# Side-chain replacements in an antibody against a GIY-YIG domain protein

A protein surface that mixes charged, polar and greasy groups sets a binder several tasks at once. Charges and polar atoms need partners to replace the water they lose, while nonpolar patches need a close fit. Here an antibody Fv faces such a surface, formed by strands, helices and loops of a bacterial GIY-YIG domain-containing protein. All structures and outcomes are model predictions, and experiments might show something different.

Target: MDKHYVYIVKCKDDSLYTGYAKNVEQRVAKHNKGLGAKYTKVRRPVVLVYQEVYETKSEALKREYQIKQYSRNKKLALIKEG

Starting antibody: VH: QVQLQQPGTDLVKPGASVKLSCKASGYTSENVWMHWVKQRPGQGLEWIGNINLNTGGTNQNEKFKNKATLTVDKSSSTAYMHLSSLTSEDSAVYYCAIRLNGNVYWGQGTTLTVSS VL: DIVMTQSQKFMSTSVGDRVSVTCKASQNVLDEVAWYQQKPGQSPKALIYSATNRISGVPDRFTGSGSGTDFTLTISDVQSEDLTEYFCEQRFSPFSTFGGGTKLEIK

Predicted starting complex, target first:
């Protein structure tokens, strides 16, 4: 069964980055190697602080887009409550 | 206010499966996580996983990935936990809980007994 | 997996005492620790979140402290209703883990 992750990492500067991955552990490792995203490359190290798992890519991508629109405070509430 | 309703007891035989329910009410948030926690008699608490009542997204403790499956009926705000291949080690109280607005709300727990 | 260790399973105390329940995380969890009280036959009750923040309605004799790996719940002026069990929980990782619990007993 394929797993589709929507995740949030906390960067060195305390900023939050939302992403999608099929393997969240491998993706976070790529971020910390500077091979992930431009945003996280200059803000390493990053730490995984939140994830959600979906059975389909479509569900996960829709959720990723939704979370990316959240304010910082709403993302922090999601992390604390999820 | 937030209320979580769980059946009080369930008795099942070894090898069977069971579906435990937790009905949530009394909140207006569209981003609510239902958490499931196991407690064997006289023992501590184990986090099983959670499910978003609005999106169906989950997280699950790897220890329980072959034991518990979390689902939700979004229209009734009812979360379900399906436990499979039951053994005596599954006999426990199972709680549902919601973390919301700086508070934590708990169901009263379902006591599951797995016995011949 | 992040292991939360409450090294003392039982602690003896008296009404009016000050007692500290400790919890150690197997790795840095920042301040993402909660504390719970559980009386026999009841659901857990949250006391503290984010290591130090008291939940509304919790008496101010309950104080949380610590960060990183070492966390403490301190109960000043212990009351008879406080002689029950306490658990820590980490919420840092994508899934929570609980400490094994500490039971406060009358001396």
């Amino acid at each position: 069964m394929d797993k589709h992750y929507v995740y949030i990492v906390k960067c060195k500067d305390d900023s939050l980055y939302t992403g999608y991955a099929k393997n969240v552990e491998q993706r976070v490792a790529k971020h910390n190697k500077g091979l992930g995203a431009k945003y996280t490359k200059v803000r390493r190290p990053v730490v995984l602080v939140y994830q959600e798992v979906y059975e389909t890519k479509s569900e996960a991508l829709k959720r990723e887009y939704q979370i990316k629109q959240y304010s910082r405070n709403k993302k922090l509430a999601l992390i604390k409550e999820g | 206010q937030v209320q979580l309703q769980q059946p009080g007891t369930d008795l099942v035989k070894p090898g069977a499966s069971v579906k435990l329910s937790c009905k949530a009410s009394g909140y207006t948030s569209e981003n609510v996580w239902m958490h499931w926690v196991k407690q064997r008699p006289g023992q501590g608490l184990e986090w099983i996983g959670n499910i978003n009542l609005n999106t169906g997204g989950t997280n699950q403790n790897e220890k329980f990935k072959n034991k518990a499956t979390l689902t939700v009926d979004k229209s009734s705000s009812t979360a379900y936990m399906h436990l499979s291949s039951l053994t005596s080690e599954d006999s426990a109280v199972y709680y549902c809980a919601i973390r919301l607005n700086g508070n934590v709300y708990w169901g009263q727990g379902t006591t599951l007994t797995v016995s011949s | 997996d992040i292991v939360m260790t409450q090294s003392q399973k039982f602690m003896s105390t008296s009404v009016g005492d000050r007692v500290s329940v400790t919890c150690k995380a197997s790795q840095n969890v920042l301040d993402e620790v909660a504390w719970y009280q559980q009386k026999p036959g009841q659901s857990p009750k949250a006391l503290i979140y984010s290591a130090t923040n008291r939940i509304s309605g919790v008496p101010d004799r309950f104080t949380g402290s610590g960060s990183g790996t070492d966390f403490t719940l301190t109960i000043s002026d212990v009351q008879s209703e406080d002689l029950t069990e306490y658990f820590c929980e980490q919420r840092f990782s994508p899934f929570s883990t609980f400490g094994g619990g500490t039971k406060l007993e009358i001396k």

Numbering runs sequentially along each chain rather than following an antibody scheme. Residues marked VH or VL belong to the binder, and unmarked ones to the target. Each design is built on, and compared with, the best one so far, called the reference.

At the start, CDR-H2 and CDR-L3 lie along the target strand residues from V47 to Y54. CDR-H1 and CDR-H3 meet the end of the target chain, at E81 and G82, and CDR-H1 also reaches the helix residue R63.

## VH N31D + VL R91K

VH N31, in CDR-H1, hydrogen-bonds to R63, while VL R91, in CDR-L3, only grazes K80. The design ranks better and becomes the reference.

VH D31 forms a salt bridge with R63, hydrogen-bonds to Y70 and rests against Y70 and L78. VL K91 bonds to the backbone of G82, as VH R99 stops doing so. Aspartate adds a complementary charge with almost no change in shape, a plausible advantage, although this pair cannot apportion the credit.

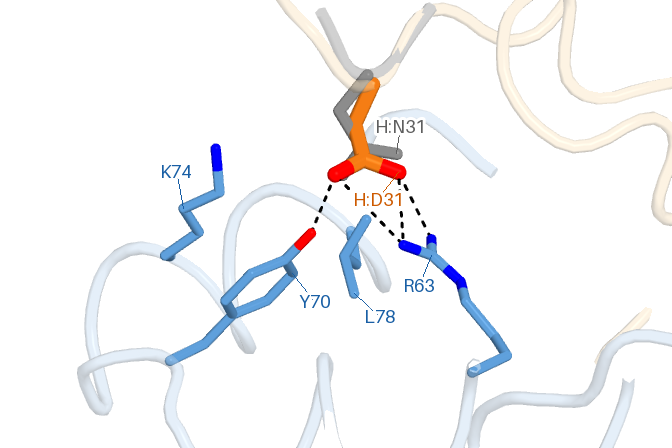
VH N31D beside R63, Y70, K74 and L78, with the old side chain gray, the new one orange and target residues blue. Only one of the repeated predictions is pictured each time, with dashes for its possible hydrogen bonds; a bond that most other predictions lack is treated as absent in the text.

## VH G57K + VL S93P

VH G57, in CDR-H2, brushes V53 and Y54; VL S93, in CDR-L3, has no lasting contact. Together the replacements rank far worse.

No reliable binding pose emerges, so there are no new contacts to read. Losing a glycine and adding a proline both restrict the backbone, and either might distort a contacting loop.

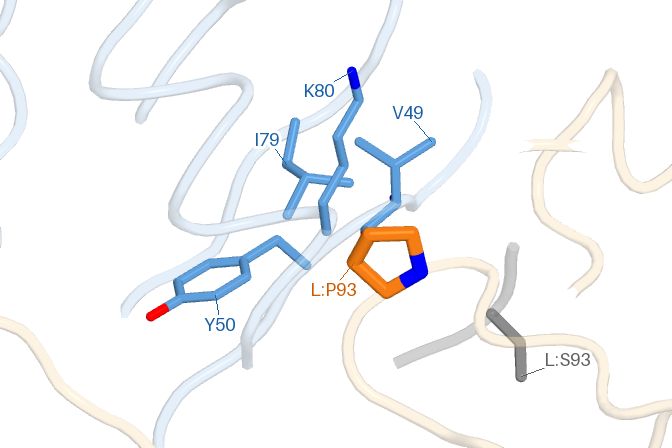
VL S93P overlaid on the reference pose, near V49, Y50, I79 and K80.

## VH R99N

VH R99, in CDR-H3, lies against E81. With asparagine there, the design ranks worse.

VH N99 still touches E81 and adds a hydrogen bond to the K80 backbone, but VL K91 loses its bond to G82 and VH D31 its packing against Y70. A long, positive side chain probably suits the neighborhood of acidic E81 better than a short, neutral one.

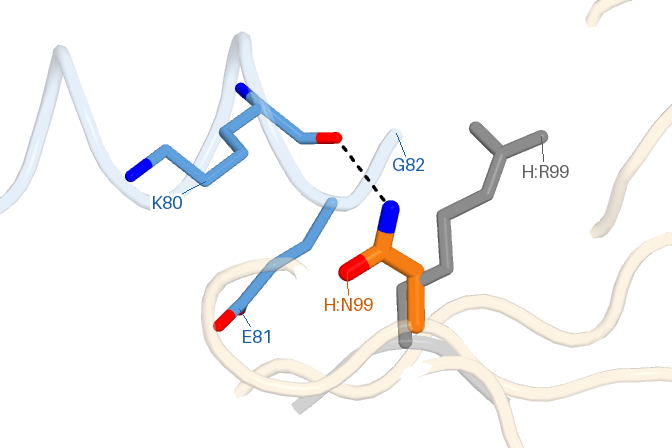
VH R99N with K80, E81 and G82.

## VL L30E

VL L30, in CDR-L1, makes only glancing contact with K10. Glutamate ranks better, and this design is the new reference.

VL E30 forms a salt bridge with K10, which likely explains the gain: a leucine doing little becomes a partner for a charge. The gain comes despite the like charge of nearby D14. Elsewhere, VL P94 picks up V49, while VH W33 loses E52 and VH N59 loses its bond to the Q51 backbone.

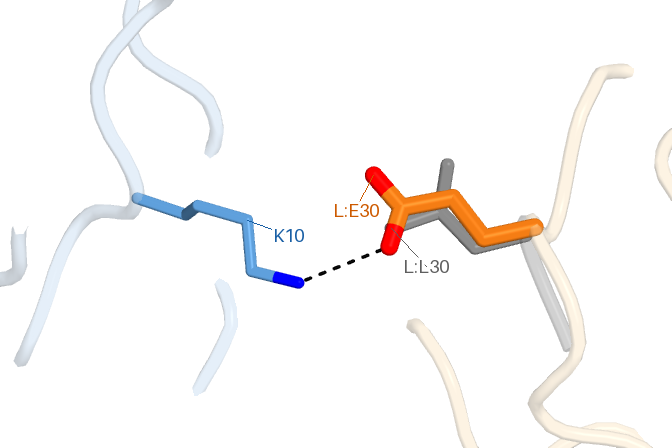
VL L30E with K10.

## VH H35Y + VL S93G

VH H35, in CDR-H1, hydrogen-bonds to the E81 backbone and sits against G82. VL S93 now skims L48. The result ranks worse than the reference.

VH Y35 bonds to the G82 backbone instead, and VH W33 trades L78 for E52. VL G93 only skims L48 and V49. The larger tyrosine may displace the target's tail, though a looser CDR-L3 could also be responsible.

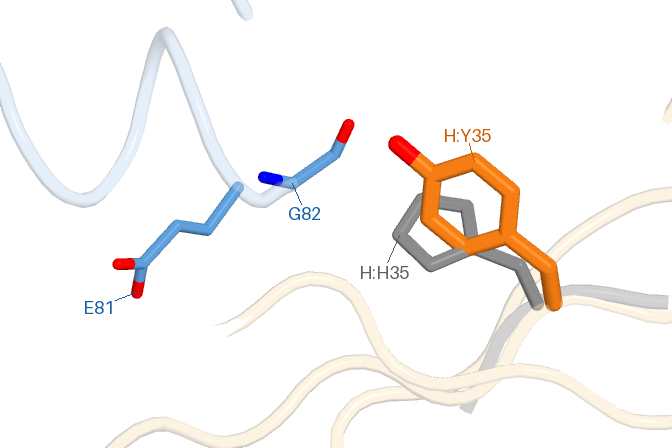
VH H35Y with E81 and G82.

## VH G56V + VL F95L

VH G56, in CDR-H2, lightly touches Y54, and VL F95, in CDR-L3, leans on Q51. The ranking is about the same, and the reference is kept.

VH V56 makes only faint contact with Y54 and E59, and VL L95 largely withdraws from Q51. VH N59 regains its bond to the Q51 backbone, while VH W33 exchanges L78 for E52. These positions may be tolerant, or small gains and losses may cancel.

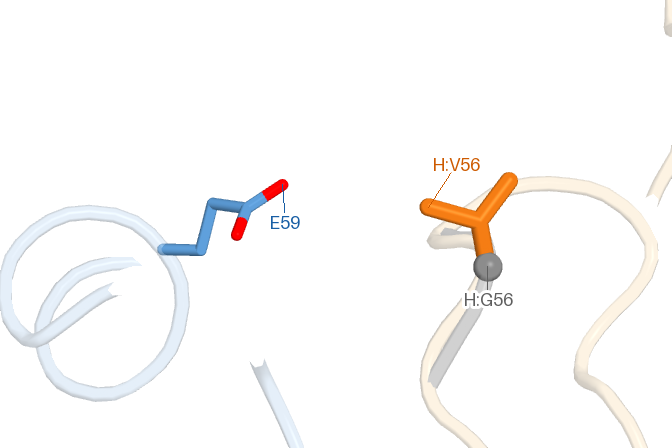
VH G56V with E59.

## VH W33H

VH W33, in CDR-H1, hydrogen-bonds to Y50 and packs against Y50, L78, E81 and G82. Histidine ranks far worse.

The model can no longer place the antibody with confidence. Tryptophan combines a hydrogen-bond donor with a ring broad enough to span the strand and the terminal helix. Histidine can also donate a bond, but is probably too small and polar to fill that space.

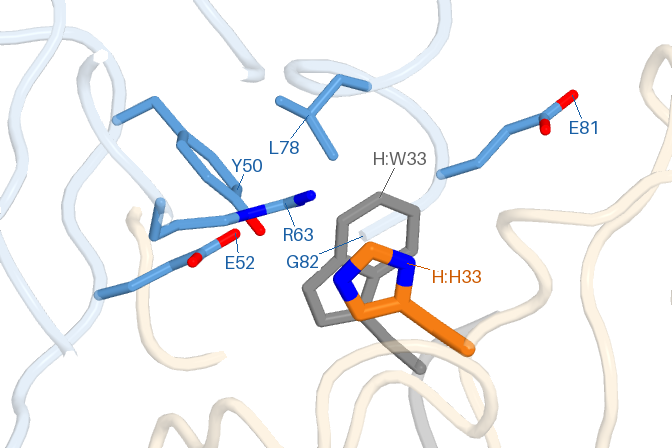
VH W33H among Y50, E52, R63, L78, E81 and G82.

## VH D31T + VH L100W

VH D31 holds its salt bridge with R63 and hydrogen bond to Y70; VH L100, in CDR-H3, hardly reaches E81. This design ranks far worse.

VH T31 instead touches K74, A77 and L78 and bonds to E81, while VH W100 remains a marginal contact. VH W33 loses L78 and E81, and VH H35 switches its backbone bond from E81 to G82. The new contacts apparently cannot replace the charge pair and lost packing, although the bulky VH W100 may share the blame.

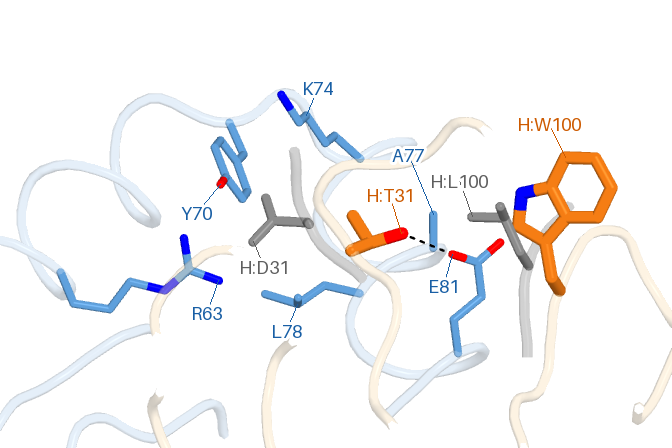
VH D31T + VH L100W with R63, Y70, K74, A77, L78 and E81.

## VH R99K + VL I55V

VH R99 rests against E81, whereas VL I55, in CDR-L2, makes no consistent contact. The pair ranks better and is carried forward as the reference.

VH K99 also rests against E81, and VL V55 stays clear of the target, so the contacts do not explain the gain. Unlike asparagine, lysine preserves the positive charge and much of the reach, but either replacement could be the helpful one.

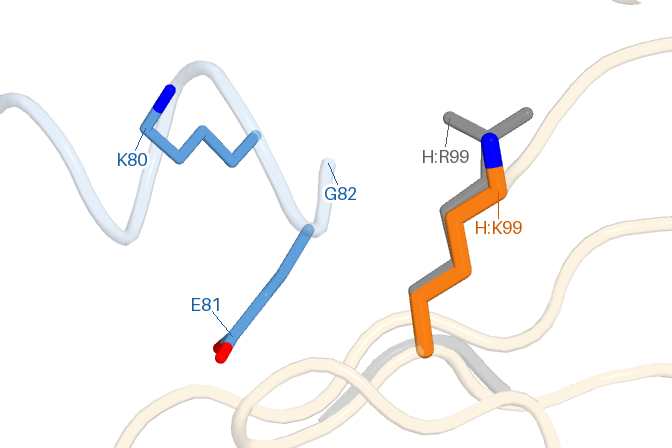
VH R99K with K80, E81 and G82.

## VH E30D + VH W33H

VH E30, in CDR-H1, just brushes K74, while VH W33 spans Y50, L78, E81 and G82. The combination ranks far worse.

No dependable pose is found. VH W33H had this effect alone, so the outcome says little about VH E30D.

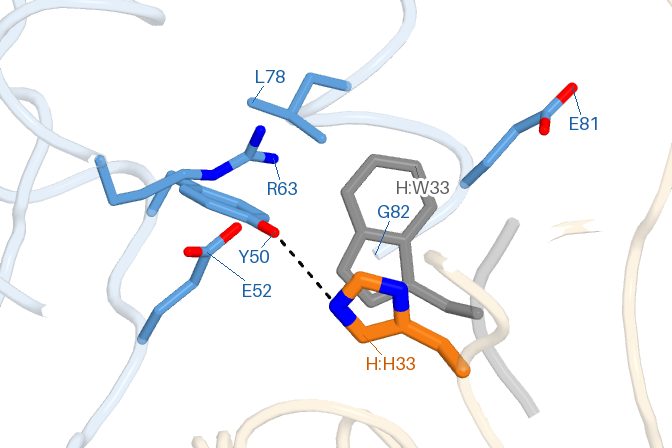
VH W33H with Y50, L78, E81, G82 and neighboring residues.

## VH W33H + VH N54D

VH W33 bonds to Y50 and packs across the target's tail; VH N54, in CDR-H2, has no regular partner. Replacing both ranks far worse.

The pose is again uncertain. The added negative charge does not rescue the design, and the missing tryptophan is a sufficient explanation.

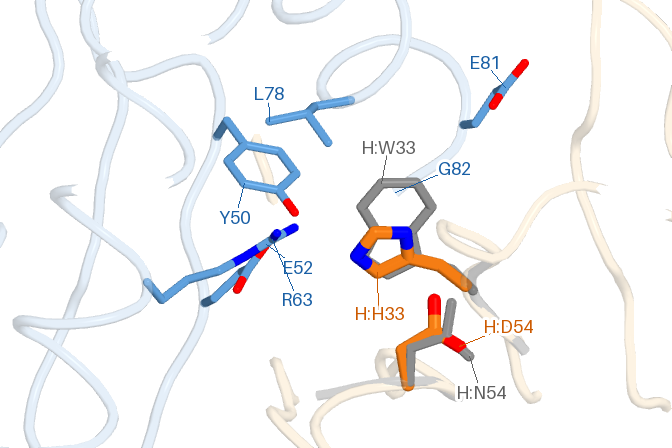
VH W33H + VH N54D overlaid on the reference pose, near Y50, E52, R63, L78, E81 and G82.

## VH E30D + VL F92L

VH E30 sits at the fringe of K74, and VL F92, in CDR-L3, packs against V47. Compared with the reference, the design ranks worse.

The shorter VH D30 has no stable contact. VL L92 leaves V47 and only grazes L48 and V49. Losing an aromatic ring from this nonpolar patch is a likely cost, though the two replacements are not separated.

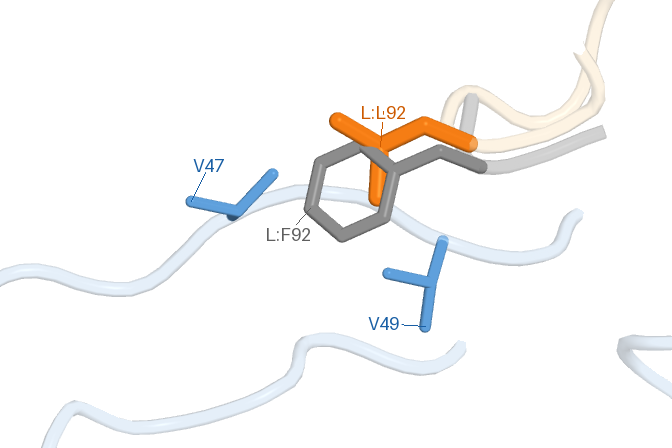
VL F92L with V47 and V49.

## VH E30R + VL P94N

VH E30 has its light contact with K74, and VL P94, in CDR-L3, nestles against L48, V49 and Y50. This pairing ranks worse.

VH R30 finds no lasting partner. VL N94 touches Y50 and G82 and bonds to the Q51 backbone, and VH N59 and VL K91 gain backbone bonds too. However, VH W33 loses L78 and E81, and VH H35 loses its packing on G82. Added hydrogen bonds seem not to repay lost packing, and an arginine near K74 may also be unwelcome.

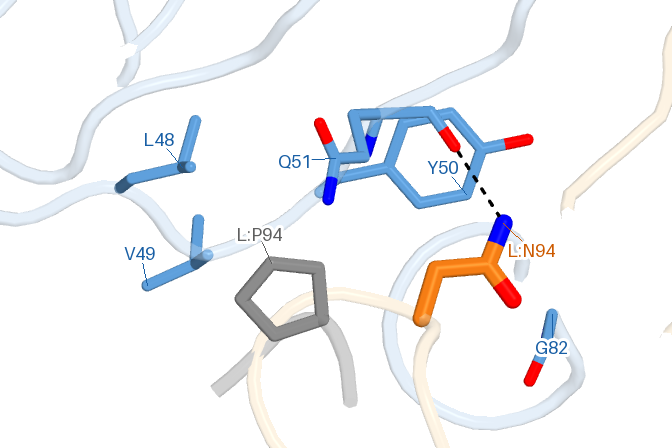
VL P94N with L48, V49, Y50, Q51 and G82.

## VH W33H

In the current reference, which carries VH K99 and VL V55, VH W33 still contacts Y50, L78, E81 and G82. The lone replacement ranks far worse.

As before, the antibody has no well-defined position, suggesting that the need for the large ring persists in this background.

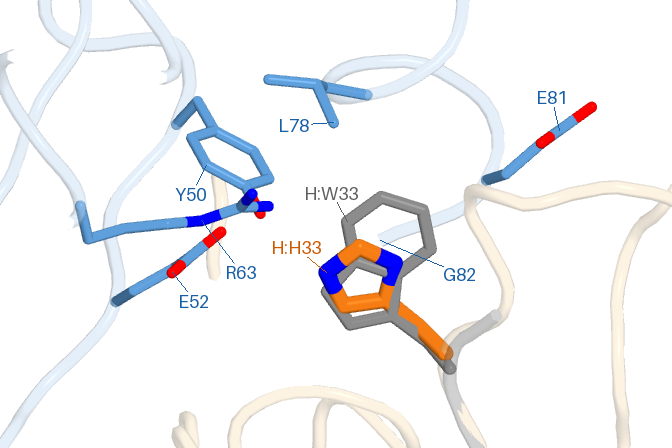
VH W33H overlaid on the reference pose, near Y50, E52, R63, L78, E81 and G82.

## VL P94V

VL P94 fits against L48, V49 and Y50. Valine, similar in size and also nonpolar, ranks worse.

VL V94 touches L48, Y50 and Q51 but not V49. Neighboring VL F95 loses Q51, although VH D31 regains packing on Y70. Since the asparagine design also fell behind, proline probably contributes more than a greasy surface: its ring may hold CDR-L3 in a shape that matches the strand.

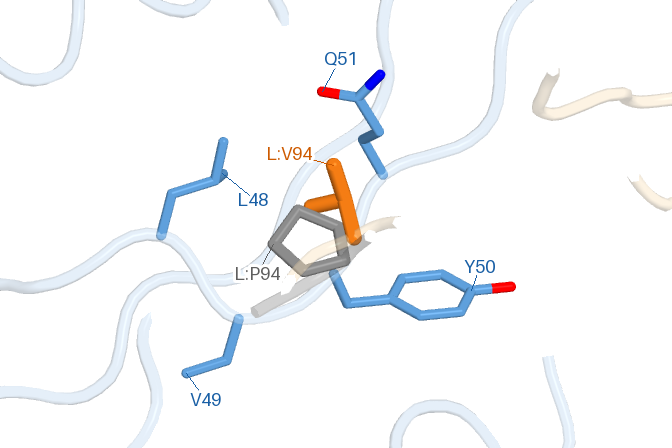
VL P94V with L48, V49, Y50 and Q51.

## VH D31N

VH D31 pairs with R63, bonds to Y70 and touches L78. Restoring the original asparagine ranks far worse.

VH N31 keeps only a hydrogen bond to R63, and VL F95 loses Q51. This replacement isolates the aspartate. Because the two side chains are nearly the same shape, the carboxylate appears to be what matters, consistent with the threonine design.

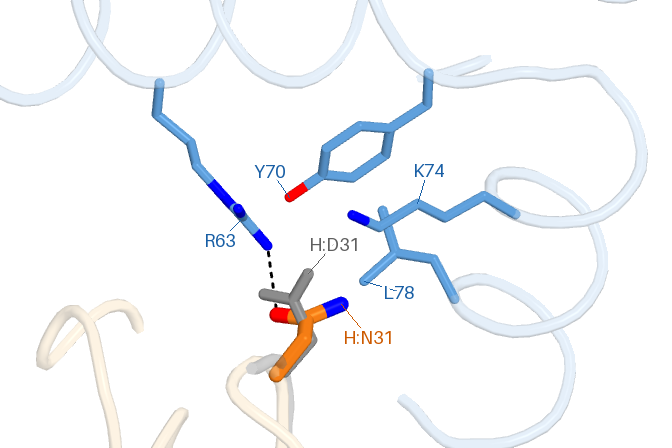
VH D31N with R63, Y70, K74 and L78.

## VL T52S

VL T52, in CDR-L2, has no persistent contact with the target. Serine leaves the ranking essentially unchanged, and the reference stands.

VL S52 makes no steady contact either. Removing a methyl group away from the interface plausibly matters little.

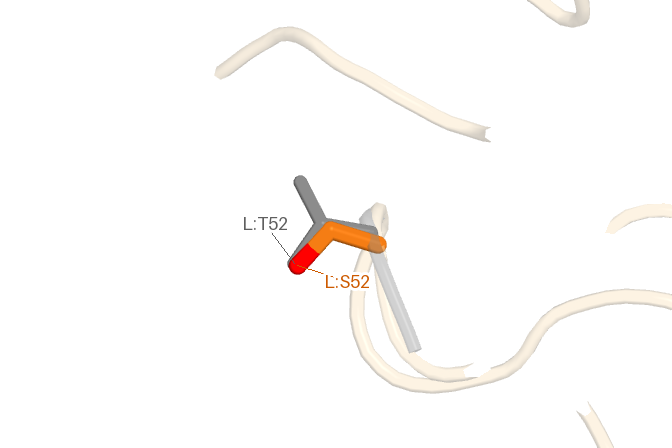
VL T52S, with no target residue close enough to be drawn.

## The resulting antibody and its target

The best design carries VH N31D + VH R99K + VL L30E + VL I55V + VL R91K. It ranks far better than the start, and its interface is predicted with confidence.

Final antibody: VH: QVQLQQPGTDLVKPGASVKLSCKASGYTSEDVWMHWVKQRPGQGLEWIGNINLNTGGTNQNEKFKNKATLTVDKSSSTAYMHLSSLTSEDSAVYYCAIKLNGNVYWGQGTTLTVSS VL: DIVMTQSQKFMSTSVGDRVSVTCKASQNVEDEVAWYQQKPGQSPKALIYSATNRVSGVPDRFTGSGSGTDFTLTISDVQSEDLTEYFCEQKFSPFSTFGGGTKLEIK

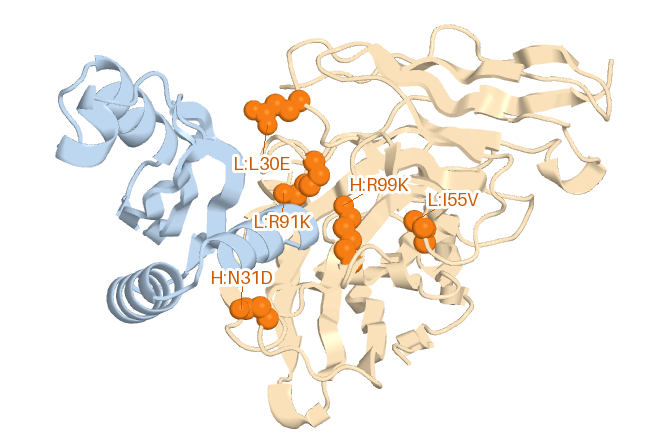
The whole final complex, with the target pale blue, the binder pale orange and side chains that differ from the start as orange spheres.

The predictions favor a large aromatic anchor flanked by matched charges. VH W33 is that anchor, bonding to Y50 and covering L78, E81 and G82. Among the charges, the strongest evidence is for a carboxylate at VH 31, facing R63 and Y70, followed by one at VL 30, facing K10. VL E32 also pairs with K80, though it was never varied. Beside E81, a long, positive residue at VH 99 is preferred.

Along the strand, the models favor rigid VL P94 against L48 to Y50 and, less certainly, aromatic VL F92 against V47. VH T55, VH T58 and VH N59 supply untested hydrogen bonds to Y54, V53 and Q51. The backbone of the target's tail takes polar partners from VH H35, VH N50, VH N101 and VL K91.

The changes to avoid, on these predictions, are shrinking VH W33, neutralizing VH D31, putting a short, neutral residue at VH 99, and replacing VL P94. Enlarging VH H35 or restricting the backbone at VH G57 or VL S93 also warrants caution, though each was tried only in a pair. New hydrogen bonds are not expected to help if they cost the packing and charge pairs already in place.